A binder at this site on a thioesterase superfamily protein faced a mixed chemical problem: a β-strand offering backbone hydrogen bonds, a row of charged side chains along it, and a largely nonpolar surface between that strand and a neighboring helix. The starting design, a 72-residue minibinder, met the site mainly with a strand, a loop and a helix. All structures here were computed models, and all binding outcomes were predictions drawn from them rather than measurements.

Target sequence: MEHPEESTAQEFTVDIDVRFRDLDAMGHVNNAVYFTYFEEGRKYFFYHLMQSQSAADFPFILARAECDYRRPIQLADPLSLRMHVSEMGGKSFILTYRLVHREDPSIVFATGKTVQVSYDYANQRTMTTSPEIRAKLAPYTAADAAR

Starting binder: MKFRYEDFDAEYDPERRVLTLVDEDGSVYEYDPGKGRSVVDANVEGPDPEEVLEDIVYAVAAMERVLAELES

In silico complex, binder last:
């Protein structure tokens, strides 16, 4: 009996299409491919936030990624990837993902986290996340740790 | 159990059922098949950040291949 609370962060949602080439010999999505689903969702999230498809507007590197595989995904499964910012640091933020059935979100195929770190490519070092980017992430940033 | 697999230093702990790969840049990739969990800790001071996703995909696929060989 879990309902979204008003205190939960706004989620960004992307529909994901399973491709035949995503499957292993058992007819299930390969473990490595889940990270590409996270990346696809992250890409569209950033496009939405910045209203830009220029990589220069997304100065981030991926420092950590986690995936918990809860239920095998098959070709016919219609996927919905739901994400929000679960932590916001000075140089980094954490995205939390739920990969669920599009028509029944109580069916969870996987959960995950990625850590993005702001990065100065010209000087090859991390940097503080700009105030502009921080402000755009804020509506999607979880304020509570409700379990 | 420690061994070399392709460009990775590999370690498998059969009691925990955890496989770990470390690439040349020092990034660490861990797979626990019993818990159904992959964890990637990329070396942020390493080269070419644009390729981190590709490195993750390759490493996670390699972990599946290594596990299959250990179980055959």
């Amino acid at each position: 009996m879990e309902h979204p609370e008003e205190s939960t962060a706004q989620e960004f949602t992307v529909d994901i299409d399973v491709r035949f080439r995503d499957l292993d010999a058992m007819g299930h999505v390969n473990n490595a491919v889940y990270f590409t689903y996270f990346e696809e969702g992250r890409k569209y999230f950033f496009y939405h936030l910045m209203q830009s498809q220029s990589a220069a507007d997304f100065p981030f590197i991926l420092a950590r990624a986690e995936c918990d595989y809860r239920r095998p995904i098959q070709l016919a499964d219609p996927l919905s990837l739901r994400m929000h910012v679960s932590e916001m640091g000075g140089k980094s933020f954490i995205l939390t993902y739920r990969l669920v059935h599009r028509e029944d979100p109580s069916i969870v195929f996987a959960t995950g986290k990625t850590v993005q770190v702001s990065y100065d490519y010209a000087n090859q070092r991390t940097m503080t996340t700009s105030p502009e980017i921080r402000a755009k992430l804020a509506p999607y940033t979880a304020a509570d740790a409700a379990r | 159990m420690k061994f070399r697999y392709e460009d990775f230093d590999a370690e498998y702990d059969p009691e925990r059922r955890v496989l770990t790969l470390v690439d040349e840049d020092g990034s660490v990739y861990e797979y626990d098949p019993g818990k159904g969990r992959s964890v990637v800790d990329a070396n942020v001071e390493g080269p070419d950040p644009e390729e981190v996703l590709e490195d993750i995909v390759y490493a996670v696929a390699a972990m599946e291949r290594v596990l299959a060989e250990l179980e055959s």

Each mutant was compared with its parent, the best binder up to that point.

## Mutant 1: G36Q

Binder Gly36 shared a backbone hydrogen bond with target Tyr69 at one end of the paired strands. For the binder in complex with the target, G36Q was predicted to be a strongly affinity-reducing change. The mutant could not be placed reliably on the target. The position may lack room for a side chain, or need a backbone shape that glycine adopts easily. Gly36 stayed.

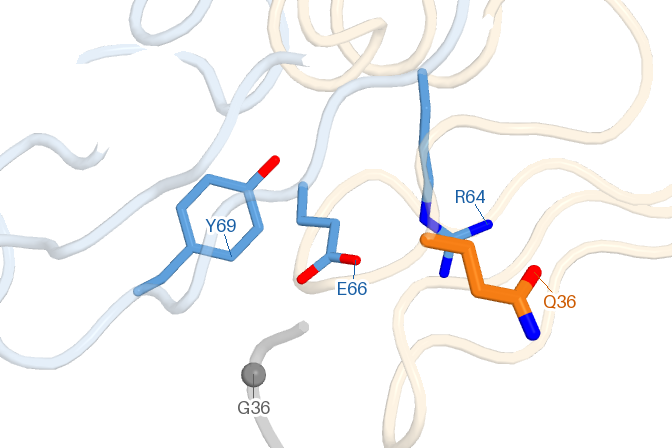
G36Q laid onto the parent's pose near target Arg64, Glu66 and Tyr69, with the old residue gray, the new one orange and the target's residues blue. The close-ups each come from a single predicted structure, whose polar contacts are dashed; the discussion ignores those that don't recur across predictions.

## Mutant 2: V44L

Val44, in the binder's loop, rested against target Ile61 and Ala63. Within the binder, V44L did not appreciably alter predicted affinity. Leucine touched the same residues, while binder Pro49 lost contact with target Tyr119. The extra carbon apparently brought no net benefit, and the parent was kept.

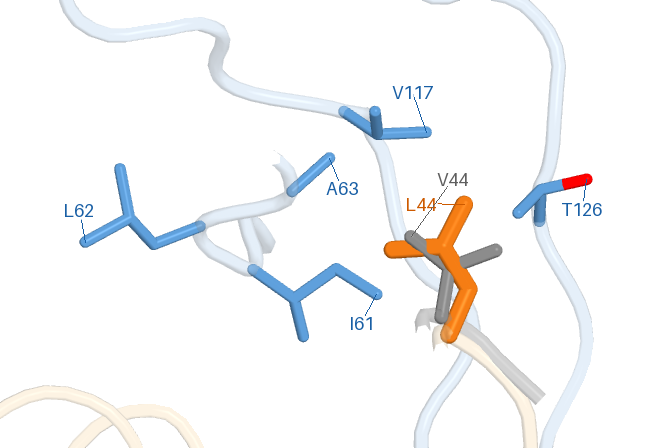
V44L with target Ile61, Leu62, Ala63, Val117 and Thr126.

## Mutant 3: A42I+V44I

In the same loop, binder Ala42 touched target Ala63 and hydrogen-bonded to its backbone, while Val44 lay against target Ile61 and Ala63. The modelled binding of A42I+V44I was stronger than that of the parent. Both isoleucines kept those partners, and binder Arg37 no longer sat near the like charge of target Arg64. Larger β-branched side chains may have covered the nonpolar patch better while favoring an extended backbone, though neither mutation could be credited alone. This mutant became the parent.

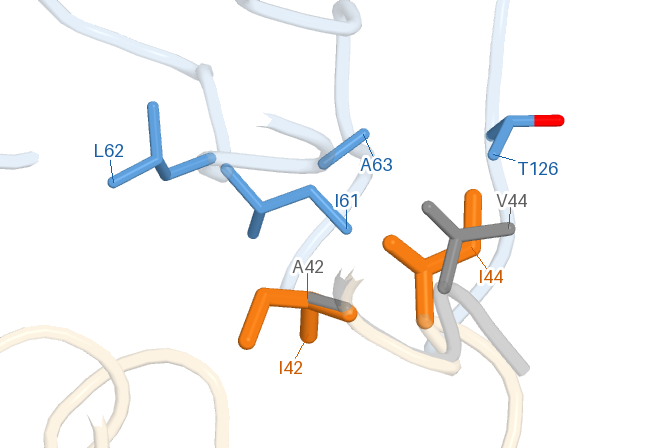
A42I+V44I with target Ile61, Leu62, Ala63 and Thr126.

## Mutant 4: S38V

Ser38, on the binder's strand, touched target Phe35 and Tyr69, hydrogen-bonded to that tyrosine, and paired with the backbone of target Cys67. The predicted effect of S38V on binding was favorable. Valine kept the backbone pairing and both aromatic contacts but gave up the hydrogen bond to Tyr69, and binder Asp41 eased away from target Arg64. A site flanked by aromatic rings probably suited methyl groups better than a hydroxyl, which is costly to strip of water. S38V was carried forward.

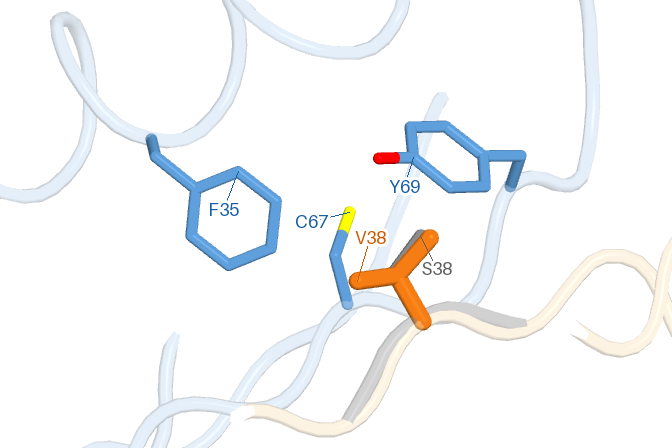
S38V with target Phe35, Cys67 and Tyr69.

## Mutant 5: I56Y

Ile56, on the binder's helix, leaned on target Phe35. In the modelled complex, I56Y was a strongly affinity-reducing change. Tyrosine reached target Leu62 as well as Phe35, and binder Val57 met target Thr36. However, binder Leu53 lost target Phe35, and binder Val60 lost target Asn31. The bulky ring probably shifted the helix out of its fit, so Ile56 was retained.

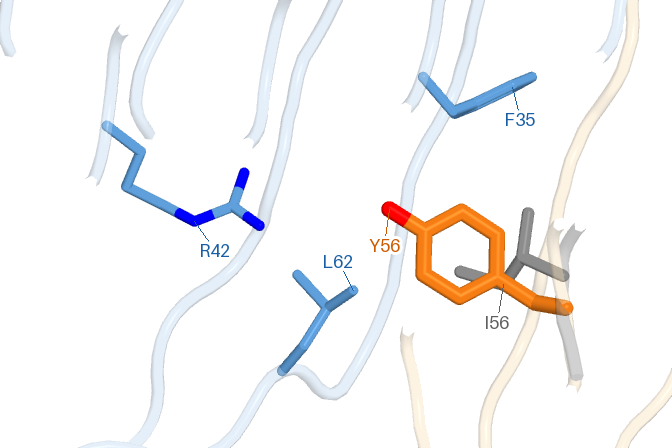
I56Y with target Phe35, Arg42 and Leu62.

## Mutant 6: V39I+V52I

Val39 on the binder's strand touched target Glu66, and Val52 on its helix touched target Leu62. V39I+V52I left the binder's computed affinity about the same. Both contacts persisted and Ile52 also reached target Ile61, but binder Arg37 lost its salt bridge to target Glu66. These shifts may have been minor or may have cancelled. Neither mutation was kept.

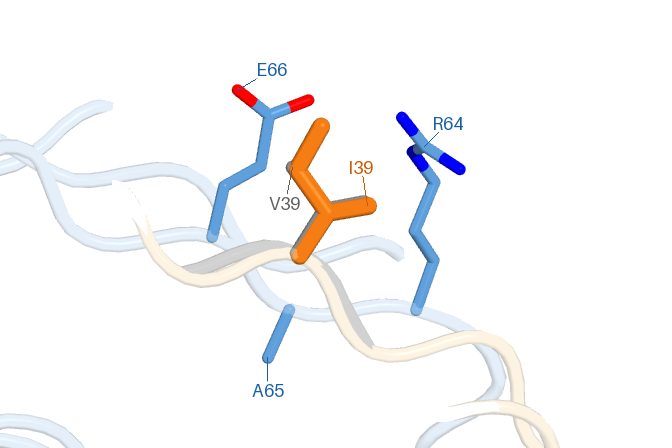
V39I with target Arg64, Ala65 and Glu66.

## Mutant 7: E64D

Glu64, late in the binder's helix, lay against target Asn31 and hydrogen-bonded to it. Predicted binding of the E64D mutant was on par with that of the parent. Aspartate preserved both interactions, suggesting that a shorter carboxylate side chain could still reach. The parent stood.

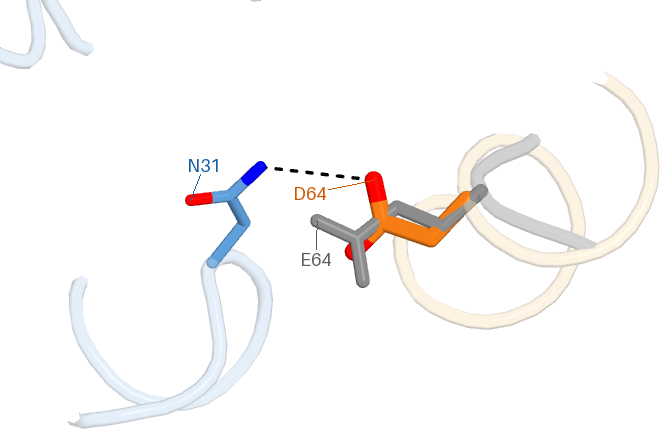
E64D with target Asn31.

## Mutant 8: R37V+I42W

Binder Arg37 formed salt bridges with target Glu66 and Asp68 and lay along the latter. Binder Ile42 met target Ala63 through both packing and a backbone hydrogen bond. The computed effect of R37V+I42W on binding was severely detrimental. No dependable bound arrangement emerged. Lost charge pairing, an oversized indole in the loop, or both could have been responsible. The mutant was dropped.

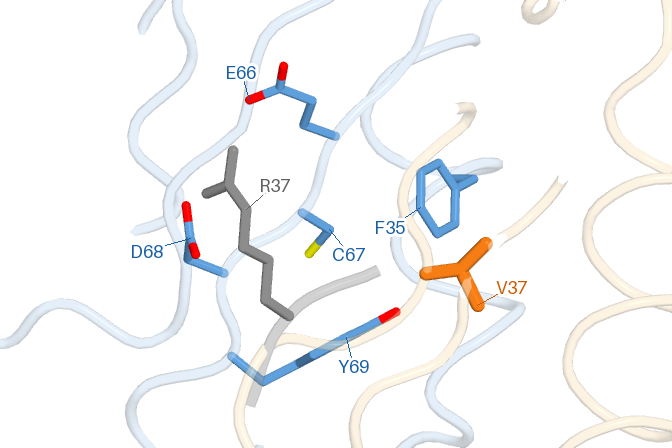
R37V laid onto the parent's pose, with target Phe35, Glu66, Cys67, Asp68 and Tyr69.

## Mutant 9: D41N

In the parent, Asp41 at the end of the binder's strand only grazed target Ala63 and Arg64. D41N was predicted to be an affinity-neutral change. Asparagine settled against target Arg64 and hydrogen-bonded to it, perhaps merely replacing the attraction lost with the negative charge. Asp41 remained.

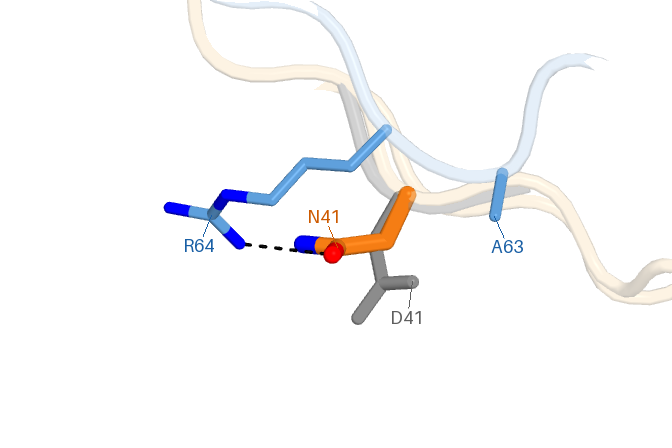
D41N with target Ala63 and Arg64.

## Mutant 10: R37A+I44A

Binder Arg37 paired with target Glu66 and Asp68, while binder Ile44 covered target Ile61 and Ala63. R37A+I44A sharply decreased the binder's predicted affinity. Ala37 made no salt bridges and only brushed target Cys67 and Tyr69, and Ala44 scarcely reached target Ile61. Removing charge pairing and nonpolar packing together likely explained the drop, though their shares could not be separated. The parent was kept.

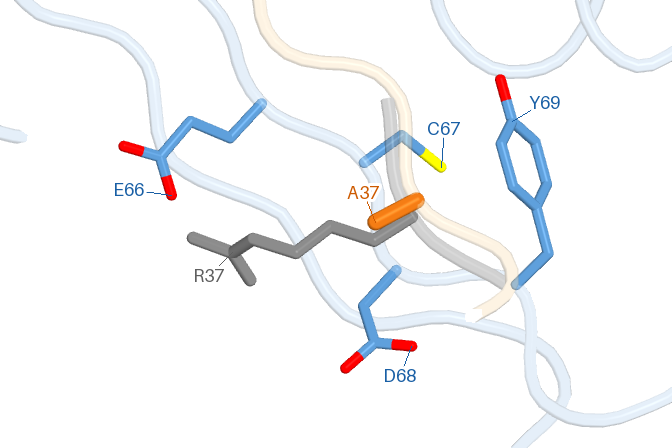
R37A with target Glu66, Cys67, Asp68 and Tyr69.

## Mutant 11: L53V+E64N

On the binder's helix, Leu53 contacted target Phe35, Thr36 and Glu39, and Glu64 touched and hydrogen-bonded to target Asn31. Modelled binding of L53V+E64N was comparable to the parent's. Val53 kept Thr36 and Glu39 but lost target Phe35, as did binder Val60, and Asn64 retained only the hydrogen bond. The thinner contacts did not explain the unchanged outcome. Neither mutation was adopted.

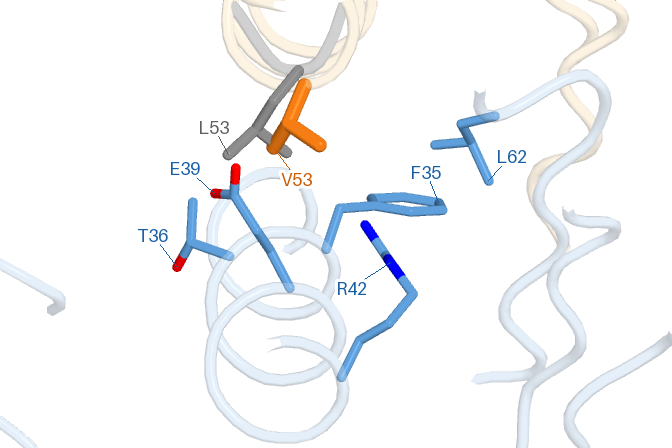
L53V with target Phe35, Thr36, Glu39, Arg42 and Leu62.

## Mutant 12: Y31F+V40I

Binder Tyr31, on the strand preceding the pairing strand, hydrogen-bonded to target Asn31. Binder Val40 touched target Ala65 and paired with its backbone. The predicted effect of Y31F+V40I on binding was neutral. Without the hydroxyl, Phe31 hardly met Asn31, while Ile40 kept its interactions and added target Phe35. Extra packing may have offset the lost hydrogen bond, or neither mattered much. The parent was unchanged.

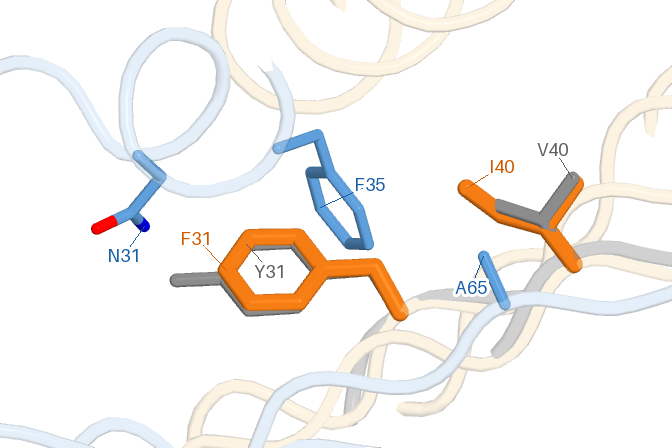
Y31F+V40I with target Asn31, Phe35 and Ala65.

## Mutant 13: G36I+R37H

Binder Gly36 paired with the backbone of target Tyr69, and adjacent Arg37 bridged target Glu66 and Asp68. G36I+R37H was computed to be a strongly affinity-reducing change. The mutant's placement was too uncertain for contacts to be read. As with G36Q, losing glycine may have been enough, although a shorter, mostly uncharged histidine would also be a poor substitute for arginine. Both mutations were discarded.

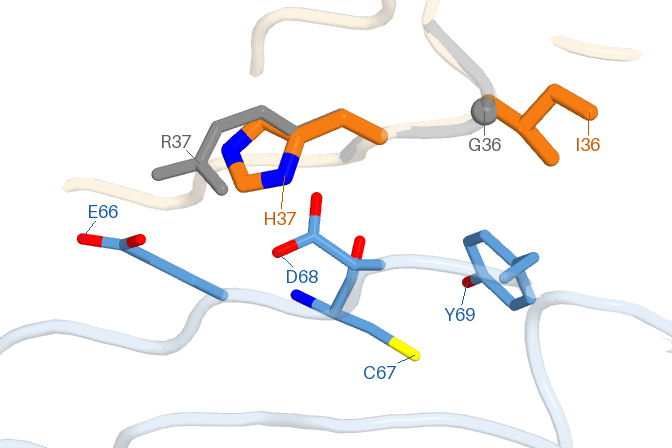
G36I+R37H with target Glu66, Cys67, Asp68 and Tyr69.

## Mutant 14: V39I

Binder Val39, which lay against target Glu66, was now mutated alone. V39I made little difference to the binder's expected affinity. Isoleucine kept the contact, and binder Arg37 again lost its salt bridge to Glu66, suggesting that this bridge was dispensable while the one to target Asp68 remained. Val39 stayed.

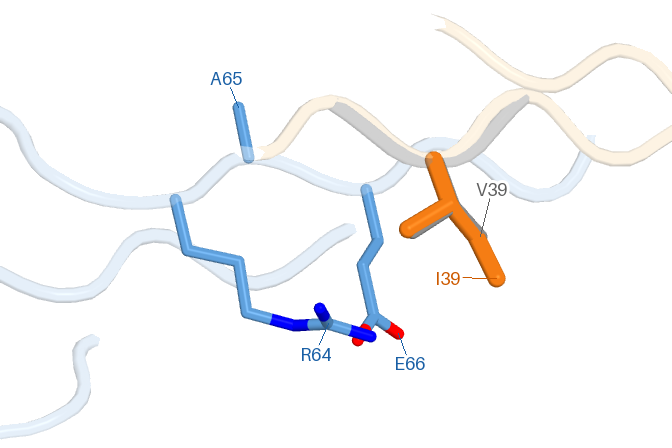
V39I with target Arg64, Ala65 and Glu66.

## Mutant 15: Y31Q+D41E

Binder Tyr31 hydrogen-bonded to target Asn31, and binder Asp41 skimmed target Ala63 and Arg64. Predicted binding of Y31Q+D41E was level with that of the parent. Gln31 lost the hydrogen bond, while the longer Glu41 lay against target Arg64 and formed a salt bridge with it. Binder Arg37 lost its bridge to target Glu66, so polar interactions seemed to have been exchanged without net gain. The parent was retained.

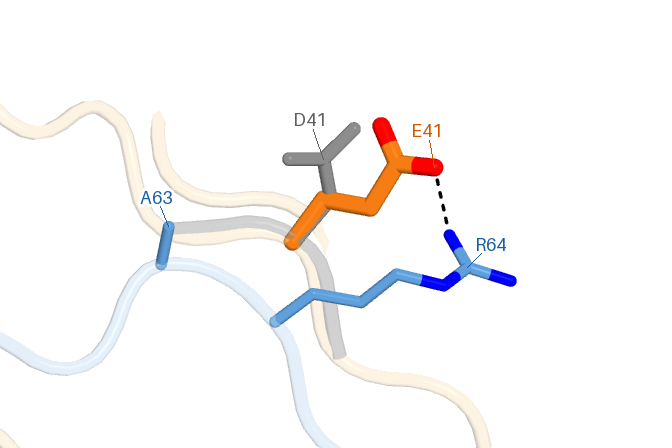
D41E with target Ala63 and Arg64.

## Mutant 16: V28T+Y58R

Neither Val28, on a binder strand, nor Tyr58, on its helix, had a lasting contact with the target. The modelled effect of V28T+Y58R on binding was neutral. The new residues likewise made no consistent contact, although binder Asp41 came to rest on target Arg64. Both positions probably lay too far outside the interface to matter, and the mutations were not kept.

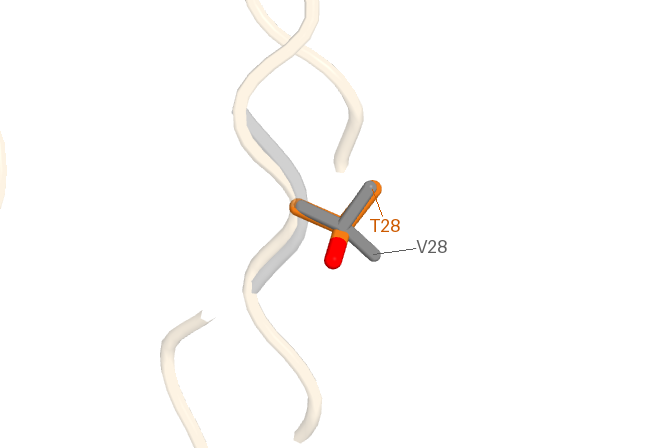
V28T, with no target residue close enough to be drawn.

## The best design and what the target favored

The best design was mutant 4, carrying S38V+A42I+V44I. It was predicted to bind far better than the start, with a confidently modelled interface.

Final binder: MKFRYEDFDAEYDPERRVLTLVDEDGSVYEYDPGKGRVVVDINIEGPDPEEVLEDIVYAVAAMERVLAELES

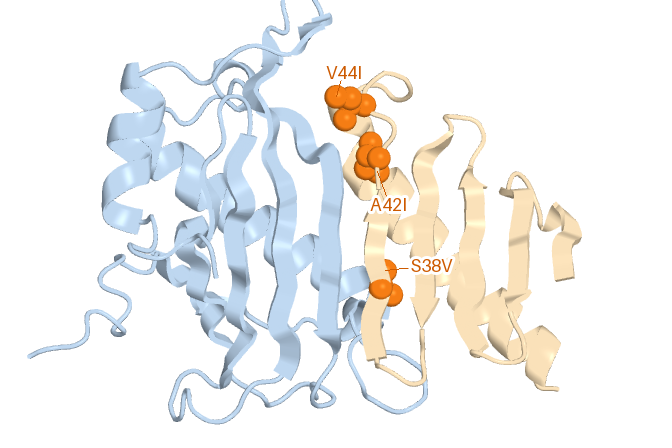
The whole final complex, with the target pale blue, the binder pale orange and the side chains changed by S38V+A42I+V44I as orange spheres.

The predictions favored a binder that paired with the target's strand, joining the backbones of binder positions 36, 38, 40 and 42 to target Tyr69, Cys67, Ala65 and Ala63, respectively. The gains came from β-branched nonpolar side chains: valine at 38 against target Phe35 and Tyr69, and isoleucines at 42 and 44, tested together, over target Ala63 and Ile61. On the binder's helix, aliphatic Leu53, Ile56 and Val60 gathered around target Phe35.

The models also favored keeping glycine at binder position 36 and probably arginine at 37, facing target Asp68, although arginine was never replaced alone. Polar contacts from binder positions 31, 41 and 64 were more forgiving, as were modest aliphatic swaps at 39, 40, 52 and 53. The changes to avoid, by these predictions, were a sizable side chain at 36, tyrosine at 56, and loss of Arg37 combined with either tryptophan at 42 or alanine at 44.